The target is a response regulator from Spirosoma.

Target sequence: MAPVVPQQWIAFLDADEEDFIFWQFGFKKWGNATELHWFLSAETFLANVTEIKSKPKAMILDGIVPYGSEKAWLTTFLEHVCCQDIPIYLLSAQYNSKDKKDYLDLGAAEYLIKPNTAEELQHTVRQVMTCLNSWHKGI

Starting binder sequence: MTEEEYLKQPTVQFVIEQLKKNGMTSEKDRLGWAMLAYDLKMEEGPAAFTRFLNLVIEKHKKAAQ

Computed backbone of the complex, before any changes:
Amino acid sequence: MAPVVPQQWIAFLDADEEDFIFWQFGFKKWGNATELHWFLSAETFLANVTEIKSKPKAMILDGIVPYGSEKAWLTTFLEHVCCQDIPIYLLSAQYNSKDKKDYLDLGAAEYLIKPNTAEELQHTVRQVMTCLNSWHKGI
Amino acid sequence: MTEEEYLKQPTVQFVIEQLKKNGMTSEKDRLGWAMLAYDLKMEEGPAAFTRFLNLVIEKHKKAAQ
């Protein structure tokens, strides 16, 4: 029987599963077929993380509830053993320069704008992969 | 595949027409989605293609509200 090999994967936290499907195909096509695993909420992710054999290589946070909790969850994940040494991305529906500054100052890897077209999806996937590939170089 | 090669494919033409009928006015946006949908059909099959196309249409309609 072949040994189990840990998979390279990205945690995608979003209340809207339909948005996840677009990202899943984007990473398959432009992100070296990197697997995305969807979690409804930060709480759901944490409830499952101890049973997962390998840590995610990155985390994308989008639409986390309750409203206004994104900075608190970012801080929590940056200090959590599952996630403290991986890039964490914040996905926003609209650009906000104060939020961008706050997220980056807290330690987010990137502040991303939710794509509305296939071209924007491709660009954003490539941006995530570029940052991810350089993340371990910067350590 | 180049965009010219995609435009020759019946599946791509079909998606472009479906997106037009559903109010997507940007030619560039229609082609972008159609190329992705074509690749999905070739890699995952017709059921995944149909689901994806429906989700693109729903996303567009929701943004227009």

All structures and effects described here were predicted rather than measured, and real binding may differ.

The first variant combined the binder edits Phe52→His and Leu55→Ile, and their predicted effect on binding was strongly negative. In the starting design, both residues sat on helix 4, Phe52 against the target's Phe22 and Phe25, and Leu55 against its Glu18, Ile21 and Phe22. After the edits, the binder could not be placed reliably. A polar histidine probably suited this aromatic patch poorly, although the isoleucine may have contributed.

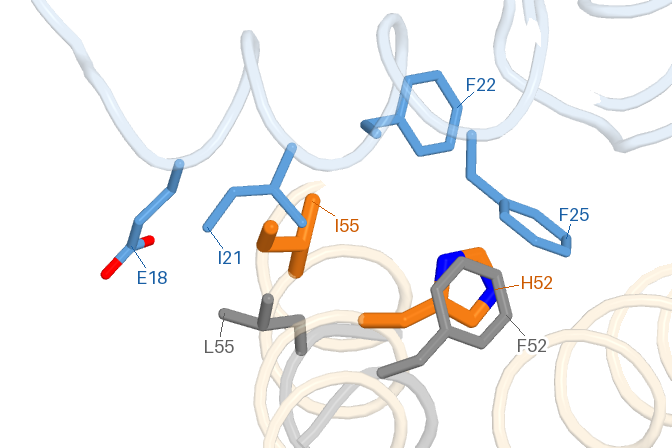
Binder edits Phe52→His and Leu55→Ile, with old side chains in gray, new ones in orange, and target Glu18, Ile21, Phe22 and Phe25 in blue. Only one of the repeated predictions is pictured each time, with dashes for its possible hydrogen bonds; the text counts only contacts that most of the models share.

In the starting binder, Arg51→Glu with Phe52→Gly reduced predicted binding. Arg51, also on helix 4, had only grazed target Ile21, whereas Phe52 had met two aromatic rings. No dependable complex emerged. Glycine removes the side chain and tends to destabilize helices, which made it the likelier cause, but the charge reversal was not tested separately.

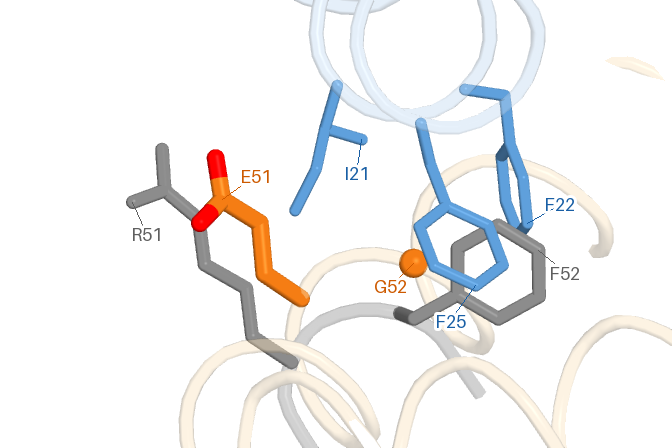
Binder edits Arg51→Glu and Phe52→Gly, with target Ile21, Phe22 and Phe25.

As far as modelled binding went, the helix 3 pair Gly32→Glu and Glu44→Val was detrimental. Gly32 had lain just within reach of target Ala118, and Glu44 had formed a salt bridge with target Lys28. The variant's position on the target was uncertain. Valine could not keep that bridge, and the new glutamate may have been repelled by target Glu119; either could have explained the result.

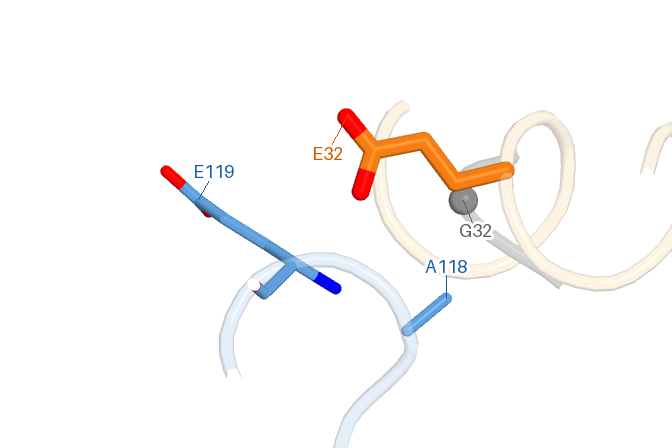
Binder edit Gly32→Glu, with target Ala118 and Glu119.

The computed effect of Leu36→Tyr on binding was roughly neutral. On helix 3, the leucine had rested against target Lys29 and Trp30. Tyrosine kept those contacts, added target Phe25, Gly26 and Leu121, and hydrogen-bonded to the backbone of Phe22 and Gly26. Other contacts appeared, including a salt bridge from binder Glu43 to target Lys28, while binder Leu55 lost target Ile21. A larger ring thus seemed to fit, but the added contacts brought no clear gain, and the starting design remained the running best.

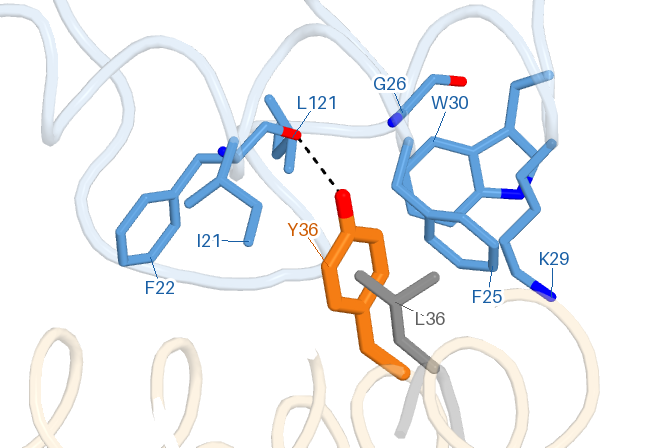
Binder edit Leu36→Tyr, with target residues including Phe22, Gly26, Lys29 and Trp30.

In this binder, Val56→Ala sharply reduced expected binding. The valine, on helix 4, had touched target Phe22, and with alanine no convincing bound arrangement was found. Removing two methyl groups may have left a gap beside the target's ring or loosened the binder's own packing.

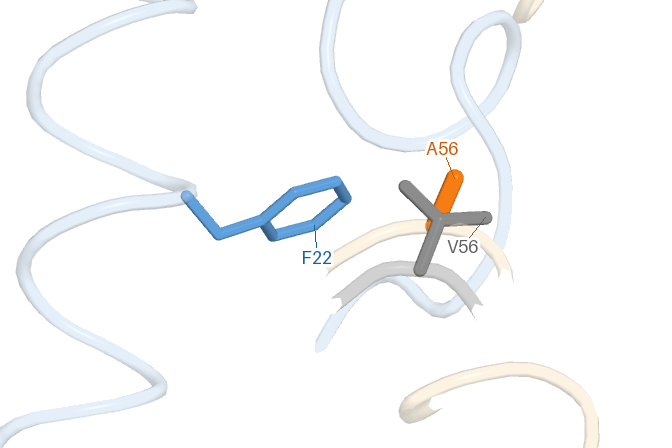
Binder edit Val56→Ala, with target Phe22.

For binding the target, Leu40→Val was predicted to be beneficial. This helix 3 position lay against target Phe25 both before and after. The gains came elsewhere: binder Tyr6 formed a hydrogen bond to target Lys29, and binder Glu44 reached target Phe25. The shorter hydrophobic side chain perhaps let its neighbours settle closer to the target. This variant became the running best, and Val40 was carried forward.

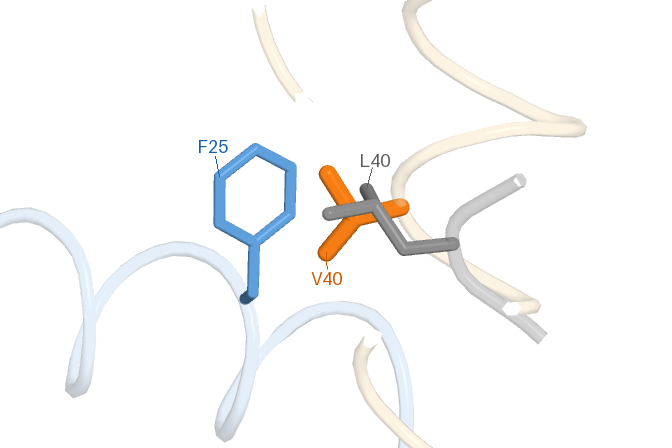
Binder edit Leu40→Val, with target Phe25.

The effect of Asp39→Gly on the new running best's predicted binding was negative. The aspartate, on helix 3, had formed a salt bridge with target Lys29, whereas glycine made no lasting contact. Loss of the charge pair was the simplest explanation, though a more flexible helix could also have mattered.

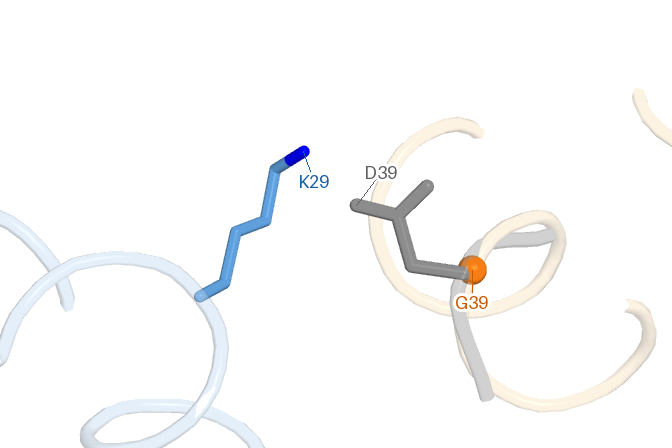
Binder edit Asp39→Gly, with target Lys29.

Together, Val40→Asp and Lys59→Ala greatly reduced modelled binding. Val40 had contacted target Phe25, while Lys59, on helix 4, had lain along target Phe22 and Asn116 and hydrogen-bonded to the backbone of Pro115. The variant could not be positioned with confidence. Burying a carboxylate against an aromatic ring is usually costly, and alanine lacks lysine's reach, so both edits were plausible causes.

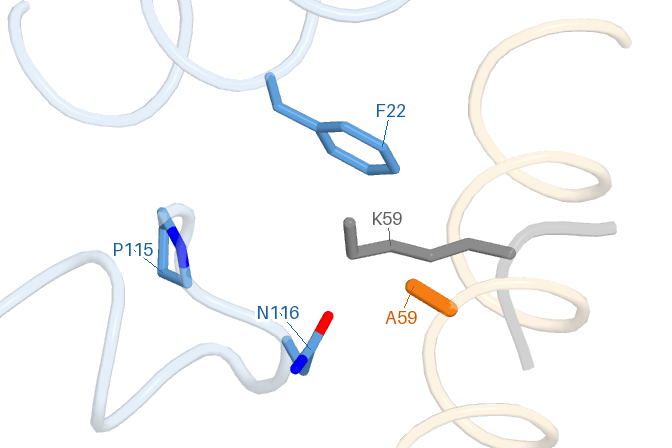
Binder edit Lys59→Ala, with target Phe22, Pro115 and Asn116.

As far as predicted binding went, Val56→Tyr was highly detrimental. Where valine had fitted against target Phe22, tyrosine gave no trustworthy complex. Since alanine had also fared badly, this position appeared to need a closely matched size, with alanine too small and tyrosine too bulky.

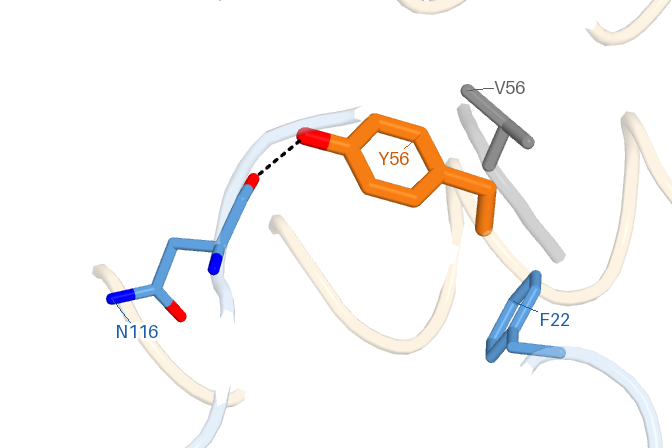
Binder edit Val56→Tyr, with target Phe22 and Asn116.

The expected effect of Leu36→Ile on binding was strongly negative. In the running best, leucine touched target Phe25, Lys29 and Trp30. Isoleucine kept the latter two but lost Phe25, and a new hydrogen bond from binder Asp29 to the backbone of target Ala118 did not compensate. Because tyrosine had been tolerated, shape seemed the likely problem: isoleucine branches at the beta carbon, close to the helix backbone, while leucine and tyrosine carry their bulk farther out.

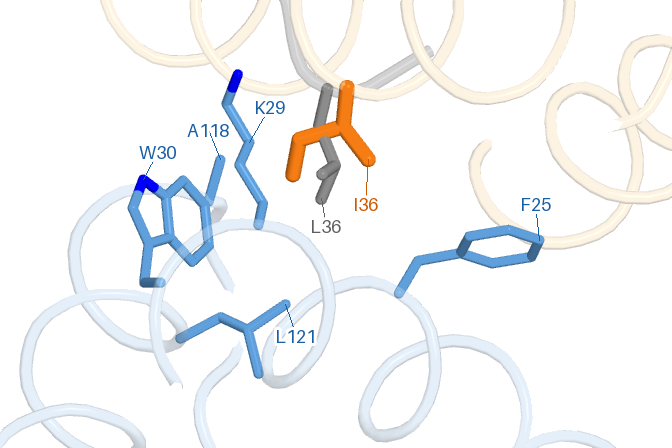
Binder edit Leu36→Ile, with target Phe25, Lys29, Trp30, Ala118 and Leu121.

In this binder, Phe52→Val with Leu55→Glu severely reduced computed binding. Position 52 traded target Phe22 for Ile21 and Phe25. Glu55 kept the leucine's contacts with target Glu18 and Phe22 and added Ile21, but brought a negative charge close to that of Glu18. Binder Leu36 also lost target Phe25 and Lys29. Repulsion and the missing aromatic ring probably both mattered, although their shares could not be separated.

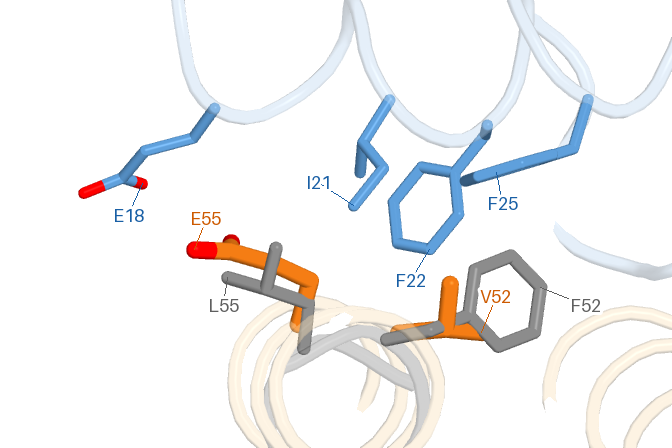
Binder edits Phe52→Val and Leu55→Glu, with target Glu18, Ile21, Phe22 and Phe25.

For binding the target, Tyr6→Trp with Glu43→Lys was predicted to be detrimental. Tyr6, on helix 1, had hydrogen-bonded to target Lys29, and Glu43, on helix 3, had brushed target Lys28. Neither replacement held a consistent contact, and binder Leu36 lost target Phe25. The cost may have come from the missing hydrogen bond, from placing a positive charge near the target's lysines, or from both.

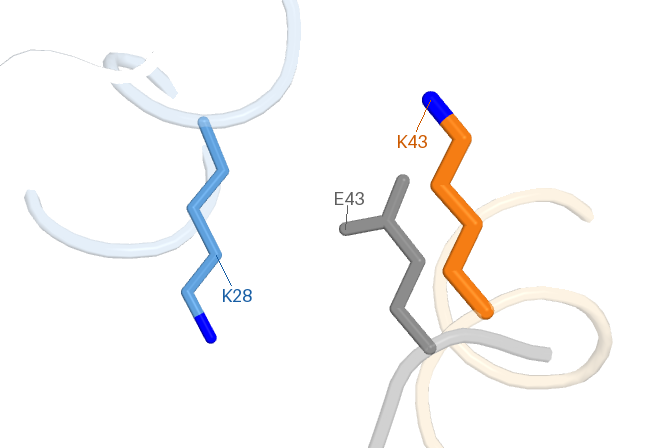
Binder edit Glu43→Lys, with target Lys28.

The modelled effect of Val40→Leu with Glu43→Asp on binding was strongly negative. The restored leucine still met target Phe25, but the shorter Asp43 lacked even the glutamate's light contact with target Lys28. Binder Tyr6 lost its hydrogen bond to target Lys29, and binder Glu44 left target Phe25. These were the very contacts that had arrived with Val40, supporting the idea that valine enabled them, though the aspartate may have added to the decline.

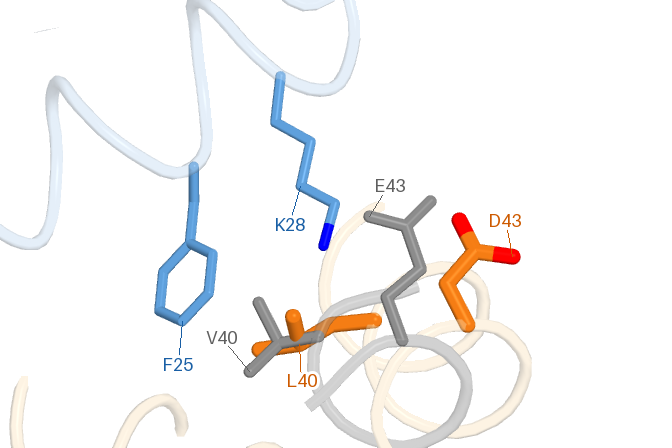
Binder edits Val40→Leu and Glu43→Asp, with target Phe25 and Lys28.

On its own, Phe52→Ile reduced predicted binding. Isoleucine kept target Phe22 and added Phe25, and binder Glu44 gained contact with target Lys28. However, binder Tyr6 lost its hydrogen bond, and binder Leu36 lost target Phe25 and Lys29. Hydrophobic character alone seemed insufficient here; the flat ring may have helped to seat the rest of the interface, consistent with the decline in every variant that replaced it.

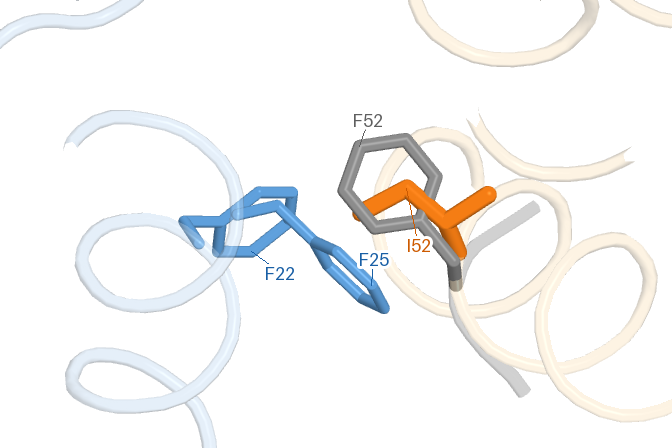
Binder edit Phe52→Ile, with target Phe22 and Phe25.

As far as computed binding went, Gly32→Leu with Leu55→Arg was highly beneficial. Where glycine had hardly reached target Ala118, Leu32 nestled against Trp30, Ala118 and Glu119. Arg55 kept the old leucine's contact with target Phe22, turned its contact with Glu18 into a salt bridge and formed another with Asp19. Binder Tyr6 and Met35 also settled against target Lys29, and binder Asp29 hydrogen-bonded to the backbone of target Glu119. Filling an empty space and complementing an acidic patch both plausibly helped, but neither edit was tested alone. Both were carried forward in the new running best.

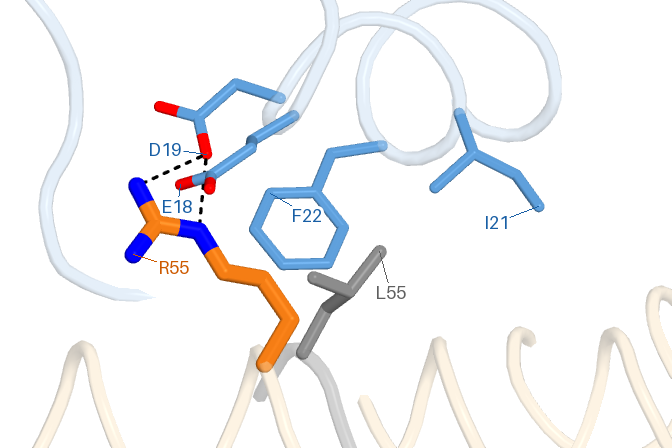
Binder edit Leu55→Arg, with target Glu18, Asp19, Ile21 and Phe22.

The predicted effect of Leu36→Val on binding was strongly negative. Leucine had spanned target Phe25, Lys29 and Trp30, and with valine the binder found no reliable placement. Valine is shorter than leucine and, like isoleucine, beta-branched, which strengthened the inference that this position needed its bulk farther from the backbone.

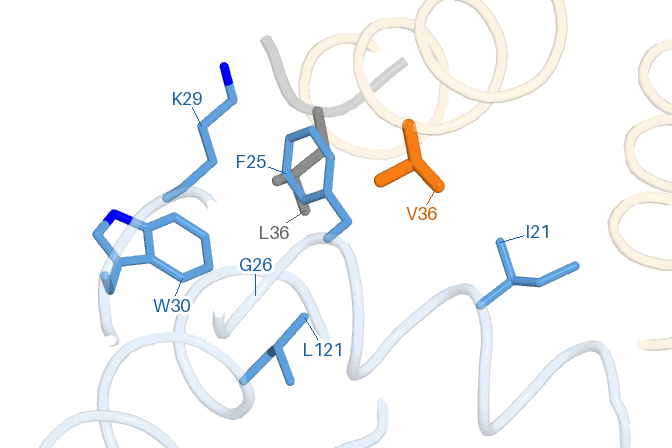
Binder edit Leu36→Val, with target residues including Phe25, Lys29 and Trp30.

The best design overall carried Gly32→Leu, Leu40→Val and Leu55→Arg. It was predicted to bind far better than the start, with a confidently modelled interface.

Final binder sequence: MTEEEYLKQPTVQFVIEQLKKNGMTSEKDRLLWAMLAYDVKMEEGPAAFTRFLNRVIEKHKKAAQ

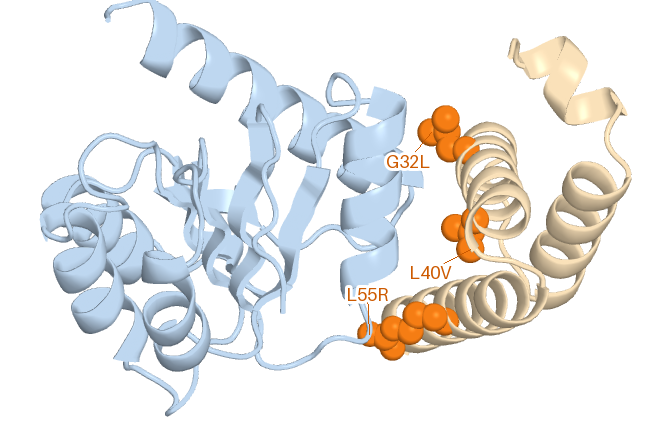
The whole final complex, with the target in pale blue, the binder in pale orange and the changed binder side chains Leu32, Val40 and Arg55 as orange spheres.

Against this target, the predictions favored a closely fitted hydrophobic face on binder helices 3 and 4, covering target Phe22, Phe25 and Trp30. On the binder, that meant phenylalanine at 52, compact valines at 40 and 56, and leucine at 36, where tyrosine was also tolerated in the starting design. Binder Trp33, never edited, contacted target Phe22, Thr117 and Ala118. Leucine at 32 and arginine at 55 were favored as a pair.

Around that face, the favored design matched the target's charges: binder Arg55 and Lys59 faced the acidic patch of target Glu18 and Asp19, binder Lys28 paired with target Glu119, and binder Asp39 and Glu43 paired with target Lys29 and Lys28, respectively. Binder Tyr6 added a hydrogen bond to target Lys29. The predictions disfavored beta-branching at binder position 36, a much smaller or larger residue at 56, and loss of the ring at 52 or the acid at 39. Acidic residues at 32, 40 and 55 also looked unfavorable, though each was seen only alongside another edit.